# Antibody recognition of a clostridial SpoVG family protein

The target is a SpoVG family protein from Clostridia. Its site combines strands bearing hydrophobic and charged side chains with an aspartate-rich loop and a basic loop. The binder is an antibody Fv, with heavy and light chains each numbered sequentially. Residues marked heavy or light belong to the antibody, and all others to the target. Every structure and binding effect here is computed, not measured.

Target sequence: MTQNTTFKGNKNNNQKRKLPYIKVRIDKLVDVDDCNTKAFANVTVGGAVAIHGIRVMNSRKGLFVAMPASNYVDENGETKFSEIAHPISKEVRDLLNSKVMEAYHQALDEQQSEDESENMSEDESESFTQSM

Starting antibody: VH: EVQLVESGGGLVQPGGSLRLSCAASGFTDDGRVMHWVRQAPGKGLEWVASINMEKGRTSYADSVKGRFTISADTSKNTAYLQMNSLRAEDTAVYYCARRQGDDEYYPFDVRDYWGQGTLVTVSS VL: DIQMTQSPSSLSASVGDRVTITCRASQSIFLLVAWYQQKPGKAPKLLIYSDPPLTSGVPSRFSGSRSGTDFTLTISSLQPEDFATYYCQQFFGLPRTFGQGTKVEIK

In silico complex, binder last:
Amino acid sequence: MTQNTTFKGNKNNNQKRKLPYIKVRIDKLVDVDDCNTKAFANVTVGGAVAIHGIRVMNSRKGLFVAMPASNYVDENGETKFSEIAHPISKEVRDLLNSKVMEAYHQALDEQQSEDESENMSEDESESFTQSM
Amino acid sequence: EVQLVESGGGLVQPGGSLRLSCAASGFTDDGRVMHWVRQAPGKGLEWVASINMEKGRTSYADSVKGRFTISADTSKNTAYLQMNSLRAEDTAVYYCARRQGDDEYYPFDVRDYWGQGTLVTVSS
Amino acid sequence: DIQMTQSPSSLSASVGDRVTITCRASQSIFLLVAWYQQKPGKAPKLLIYSDPPLTSGVPSRFSGSRSGTDFTLTISSLQPEDFATYYCQQFFGLPRTFGQGTKVEIK
Repeated sequence: MTQNTTFKGNKNNNQKRKLPYIKVRIDKLVDVDDCNTKAFANVTVGGAVAIHGIRVMNSRKGLFVAMPASNYVDENGETKFSEIAHPISKEVRDLLNSKVMEAYHQALDEQQSEDESENMSEDESESFTQSM
Repeated sequence: EVQLVESGGGLVQPGGSLRLSCAASGFTDDGRVMHWVRQAPGKGLEWVASINMEKGRTSYADSVKGRFTISADTSKNTAYLQMNSLRAEDTAVYYCARRQGDDEYYPFDVRDYWGQGTLVTVSS
Repeated sequence: DIQMTQSPSSLSASVGDRVTITCRASQSIFLLVAWYQQKPGKAPKLLIYSDPPLTSGVPSRFSGSRSGTDFTLTISSLQPEDFATYYCQQFFGLPRTFGQGTKVEIK
């Protein structure tokens, strides 16, 4: 054990954080198997800018966070996409992706908890064909 | 090379049954969701049922719930629609349909594939 | 259920005309709408899926737009091969629902 280490860390970092504060709200879960969009999200950056149209999407490579994008047709007739709003650094992109995915999974957990609470209303899909 | 082929349509009396098949081939992604969509003569499109080919989850339109059953045989990449208690209003061309999604990070180039349809006529 | 109210039910136009077809959703479906083209005796063909106005291989004269729950398909310069019936479809929820269709006749 070293005896020379206990005084380190007196410095308080009073400087502002380099990374912006990112707040995520899941606007809607899309619980349909054949829809690649799994959720719509809003992100507020630094308490000042709101970005709408962020999505959690499913692909063969797994879930990912899609920024709002516009499309254009290139010279070969193929549709291409350009992000309308996006992080300009890897660190911020990783942070944004992480926050959106965290919010997405939390929203899924909350939805599952509500569904389990409603399981006591058994056969909710067992609607009767009575009124004929 | 991507192909959906329906079969099993025909003429049946009210109250009768038919079983439709939709065989898929040439798809490059995992089987996902197969849909049945019908179109009565001179009418628009109506979604009927869907099945997640891998997980078996099913969904039905209210108009067929309790009478139609969708199922799948994943080893044959085939979906089935068992139609019971058929009524005159079930007369339609029945299409099966499936999307083939992207294989890239930004999957916005989605393609839809439809069979040519199979005619079901319910008539006394 | 989410209803898709499509208008007009039919129209006639000349080659080169600008054609507009409108579809209104009965609730928010975000941008989760598809547009299909169907020619007589054929299965529907996907033109537009969600926010991108076109899938690959669809002529650039087709475009889609959204304002709230109102969705619009536009053909900027109608061609003879565009004679068909057009359907909107929501894929936000179940049951999947289509508009009633718009028949486009070319003179």

Each variant is compared with the parent sequence, the best design up to that point.

## The acidic loop

In the heavy V33M, heavy R99H variant, predicted recognition of the target is far poorer than in the parent sequence. Heavy Val33 originally rests against Asp33 and Asp34, and heavy Arg99 forms a salt bridge with Asp34. The variant has no reliable modelled placement. A shorter, mostly neutral histidine would probably lose the bridge, but methionine may also contribute.

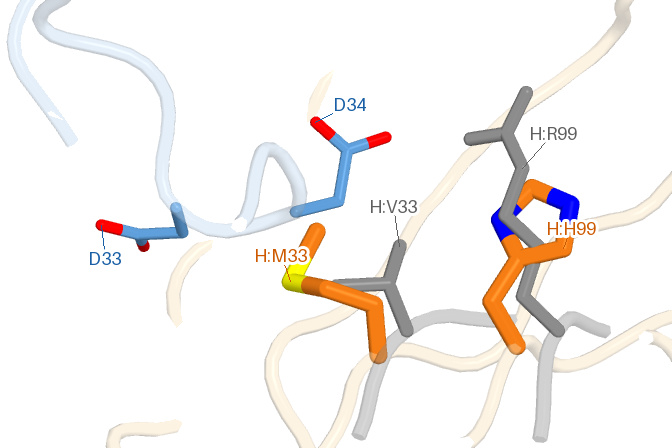
Heavy V33M and R99H beside Asp33 and Asp34, with old side chains gray, new ones orange and target residues blue. Here and below, any dashes link polar atoms that lie close in one sampled model; the text counts only contacts that most of the models share.

## The light chain against the strands

Here light F30Y with light R96G raises predicted binding. Light Tyr30 keeps the phenylalanine's packing against Lys28 and Phe40, though not Asp27. Light Gly96 gives up arginine's salt bridge to Asp34 and makes no lasting contact. Elsewhere, heavy Arg57 gains a bridge to Asp31, and heavy Glu104 packs and pairs with Lys61. Neither change can be credited alone, and both enter the parent sequence.

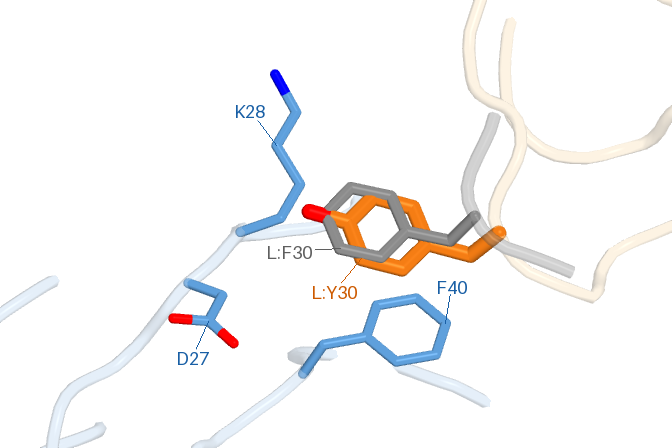
Light F30Y beside Asp27, Lys28 and Phe40.

The heavy D102L, light Y30R variant is expected to bind less tightly than the parent sequence. Heavy residue 102 only grazes Arg60 in either form. Light Arg30 bridges to Asp27 and still meets Phe40, but leaves Lys28. The new ion pair may not repay the lost aromatic packing, or removing an acid near Arg60 may be costly.

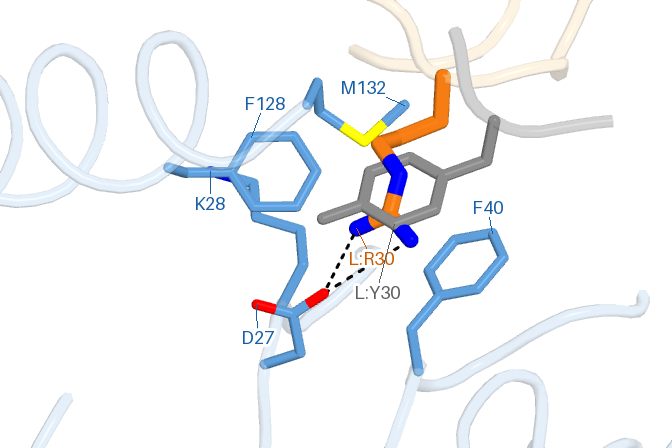
Light Y30R with Asp27, Lys28 and Phe40 among the surrounding residues.

In the light Y30W variant, modelled recognition is poorer than in the parent sequence. The indole adds Asp27 to the Lys28 and Phe40 contacts, and heavy Asp103 and Tyr106 engage Arg60 and Ala66, respectively. However, light Leu31 loses Phe40, and heavy Glu104 no longer packs against Lys61. The larger ring may unsettle its neighbors.

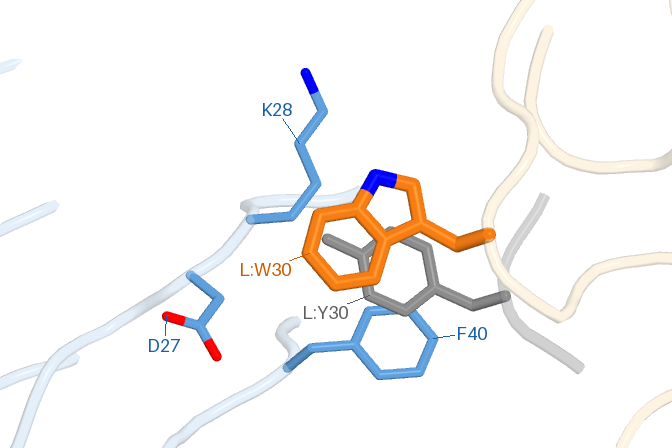
Light Y30W beside Asp27, Lys28 and Phe40.

Here light L32T sharply lowers predicted binding. Light Leu32 lies against Val30, Cys35 and Phe40, and with threonine the complex has no dependable arrangement. The shorter, more polar side chain probably cannot fill this hydrophobic patch.

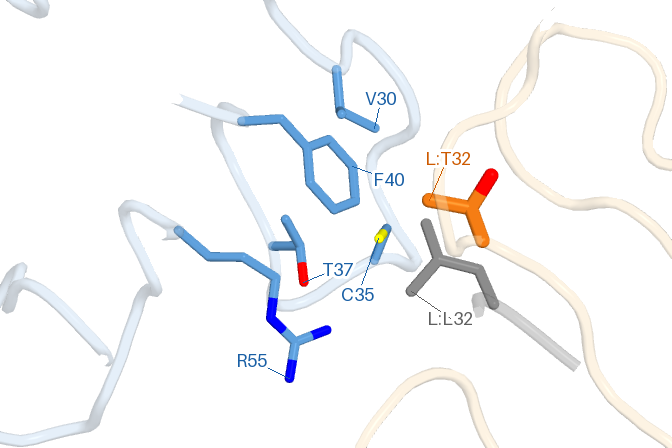
Light L32T with Val30, Cys35, Thr37, Phe40 and Arg55.

## The basic loop and neighboring surfaces

The heavy E104Y, light Y30S variant is predicted to bind far less tightly than the parent sequence. Tyrosine removes the charge that pairs heavy Glu104 with Lys61, while serine removes the ring lying on Lys28 and Phe40. The binding geometry becomes uncertain, and either loss could be responsible.

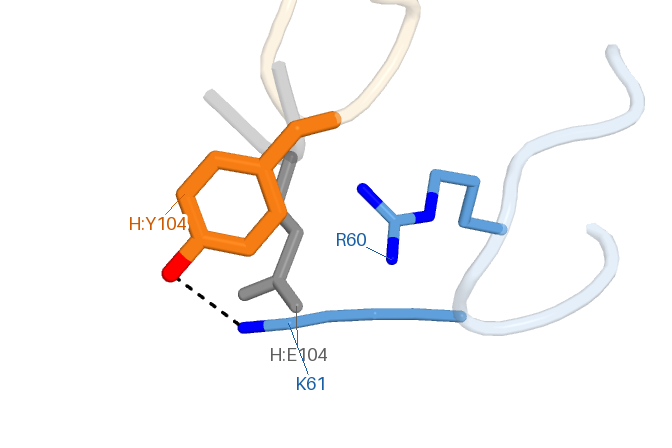
Heavy E104Y beside Arg60 and Lys61.

In the heavy D102E, light Y49W variant, computed recognition is about equal to that of the parent sequence, which is retained. Heavy Glu102 makes a backbone hydrogen bond with Arg60, which aspartate only brushes. Light residue 49, in the framework, stays at the fringe of Asp34 and Cys35, while heavy His35 loses its packing on Asp34. Small gains and losses may cancel.

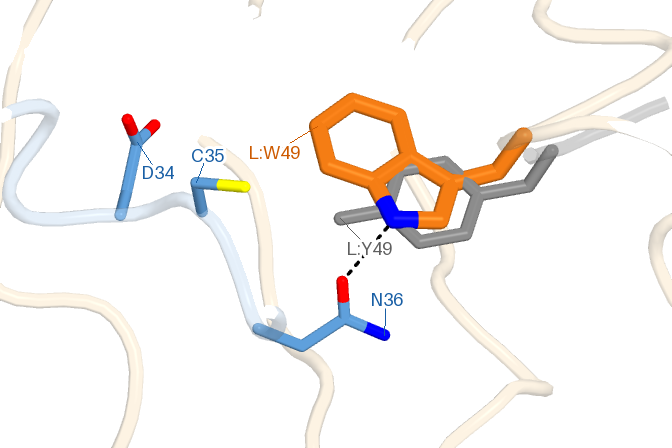
Light Y49W beside Asp34, Cys35 and Asn36.

Here light L31R lowers predicted binding. Light Leu31 packs against Phe40 and Arg55, whereas arginine brings a positive charge close to Arg55. The antibody shifts, and heavy Glu104 loses its packing on Lys61. Repulsion in place of nonpolar contact is a likely cause.

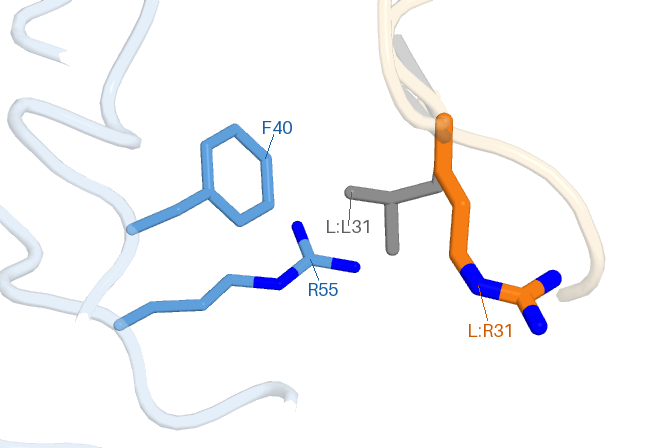
Light L31R beside Phe40 and Arg55.

The light F91L variant is expected to bind about as tightly as the parent sequence and is not carried forward. Light Phe91 rests on Cys35, but leucine only skims Val32, Cys35 and Ser131. As the antibody repositions, heavy Asp103 meets Arg60 and heavy Tyr105 meets Phe64, while heavy Glu104 stops packing on Lys61. These adjustments may offset the loss of the ring.

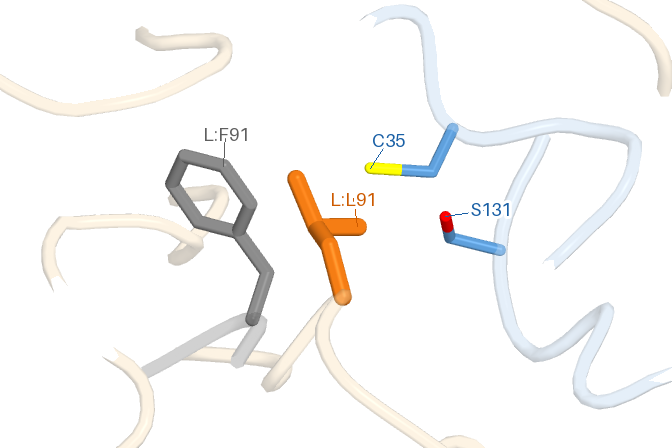
Light F91L beside Cys35 and Ser131.

## The heavy chain around Asp34

In the heavy H35D, light L54Q variant, predicted recognition is far poorer than in the parent sequence. Heavy His35 packs against Asp34 and hydrogen-bonds to it, while light Leu54 has no persistent target contact. No trustworthy docking emerges for the variant. An acid facing Asp34 is the likelier cause, although the two changes are not separated.

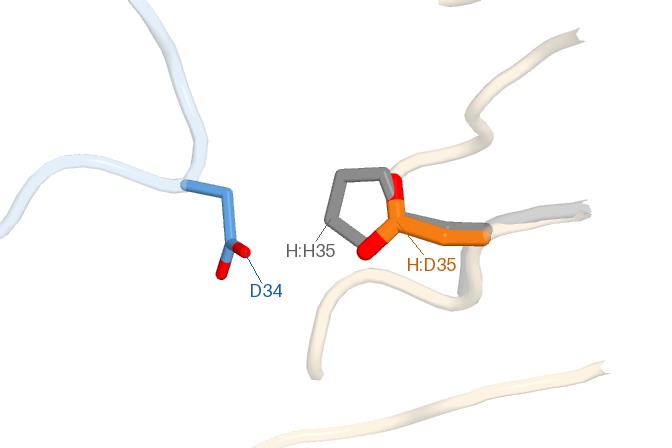
Heavy H35D beside Asp34, with the variant laid onto the earlier design's pose.

Here heavy R99Q greatly lowers predicted binding. Glutamine can donate hydrogen bonds but lacks the charge behind heavy Arg99's salt bridge to Asp34, and the antibody finds no well-defined position. Polarity alone appears insufficient.

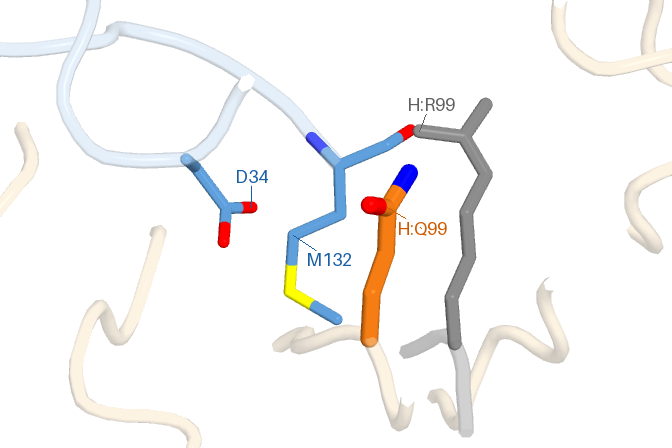
Heavy R99Q with Asp34 and Met132.

The heavy R99V variant is predicted to bind far less tightly than the parent sequence. Valine makes no sustained target contact, and the antibody moves, bringing heavy Tyr106 onto Ala66. Together with the histidine and glutamine variants, this suggests that Asp34 needs a long, positively charged partner here.

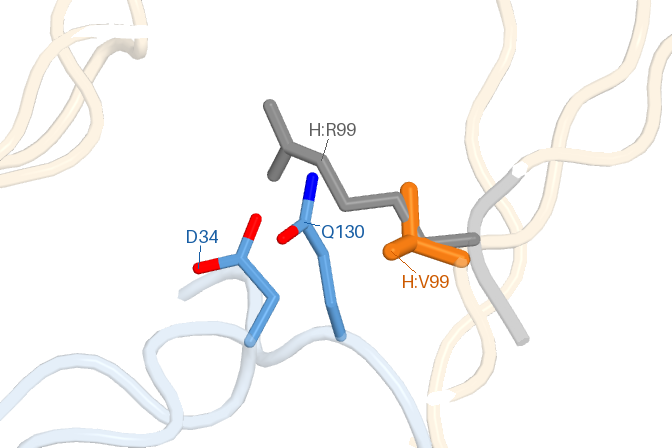
Heavy R99V with Asp34 and Gln130.

## Aromatic contacts

In the heavy F108I, light Y30F variant, modelled recognition is poorer than in the parent sequence. Heavy Phe108 packs against Arg55 and Phe81, whereas isoleucine meets Met57 in a shifted complex. Light Phe30 keeps tyrosine's contacts with Lys28 and Phe40. The contacts point toward the lost heavy-chain ring, but the missing hydroxyl may also matter.

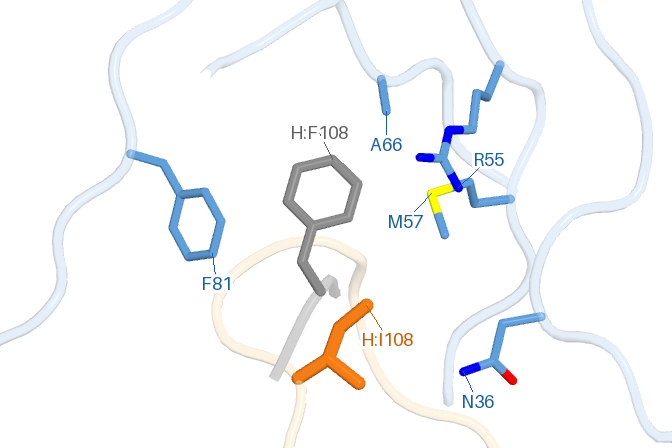
Heavy F108I with Asn36, Arg55, Met57, Ala66 and Phe81.

Here light F92L raises predicted binding. Leucine preserves the packing against Lys28 and Val30, so local contacts do not explain the gain. The antibody shifts, however, and heavy Asp103 engages Arg60 through packing, a salt bridge and a hydrogen bond between backbones. The smaller side chain may let the heavy chain settle against the basic loop. This change joins the parent sequence.

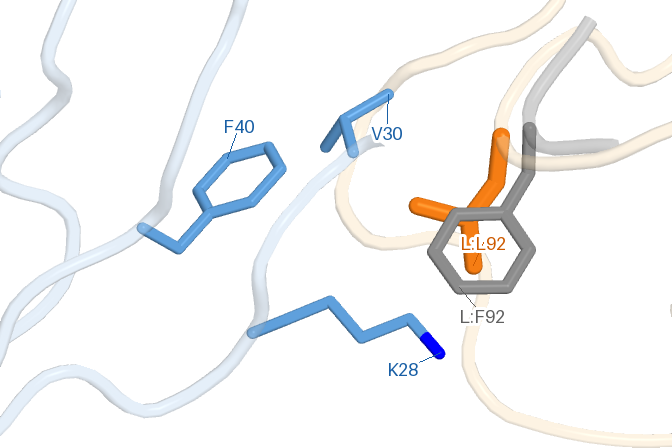
Light F92L beside Lys28, Val30 and Phe40.

## The heavy chain around Asp33

The heavy N52D variant is expected to bind far less tightly than the parent sequence. Heavy Asn52 packs against Asp33 and hydrogen-bonds to it, whereas the similarly shaped aspartate confronts it with like charge. Heavy Arg57 loses its bridge to Asp31, and heavy Arg99 and Asp103 lose hydrogen bonds to the backbones of Asp34 and Arg60, respectively. New contacts, from heavy Phe108 to Met57 and light Leu92 to Asp31, apparently cannot offset the repulsion.

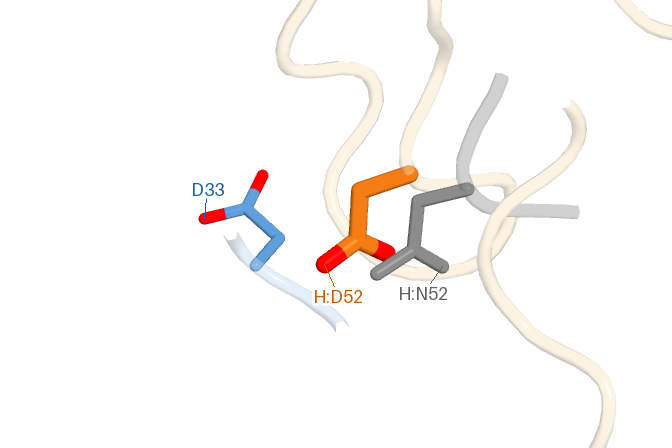
Heavy N52D beside Asp33.

## The assembled interface

The best design carries light F30Y, R96G and F92L, with the heavy chain unchanged. Its predicted binding is far better than that of the starting antibody, and its modelled interface is moderately confident.

Final antibody: VH: EVQLVESGGGLVQPGGSLRLSCAASGFTDDGRVMHWVRQAPGKGLEWVASINMEKGRTSYADSVKGRFTISADTSKNTAYLQMNSLRAEDTAVYYCARRQGDDEYYPFDVRDYWGQGTLVTVSS VL: DIQMTQSPSSLSASVGDRVTITCRASQSIYLLVAWYQQKPGKAPKLLIYSDPPLTSGVPSRFSGSRSGTDFTLTISSLQPEDFATYYCQQFLGLPGTFGQGTKVEIK

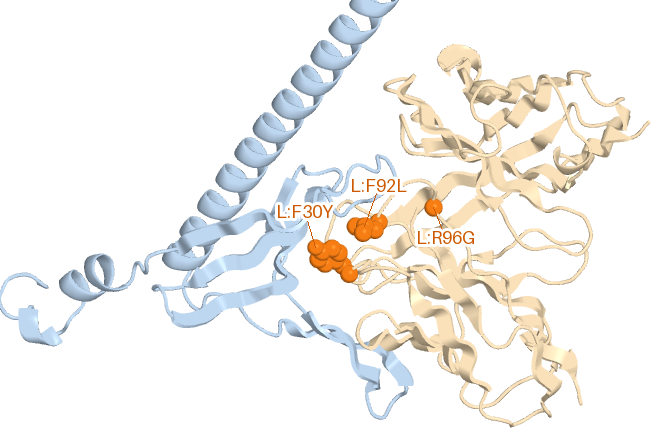
The final complex, with the target pale blue, the antibody pale orange and side chains differing from the start as orange spheres.

At the acidic loop, the predictions favor positive charges and hydrogen-bond donors: heavy Arg99 and His35 at Asp34, heavy Asn52 at Asp33, and heavy Arg57 at Asp31 and Asp33. Not every salt bridge is needed, since the best design does without light Arg96. At the basic loop, the model pairs heavy Asp102, Asp103 and Glu104 with Arg60, and heavy Glu104 with Lys61 as well.

On the strands, the predictions favor nonpolar side chains of measured size: leucine at light 31, 32 and 92, and tyrosine over tryptophan at light 30. Heavy Tyr106 covers Met57, Phe64 and Phe81, and a ring at heavy 108 seems worth keeping, although its partners vary. They argue against removing the charge at heavy 99, placing acids beside Asp33 or Asp34, facing Arg55 with another arginine, and putting a small polar residue at light 32.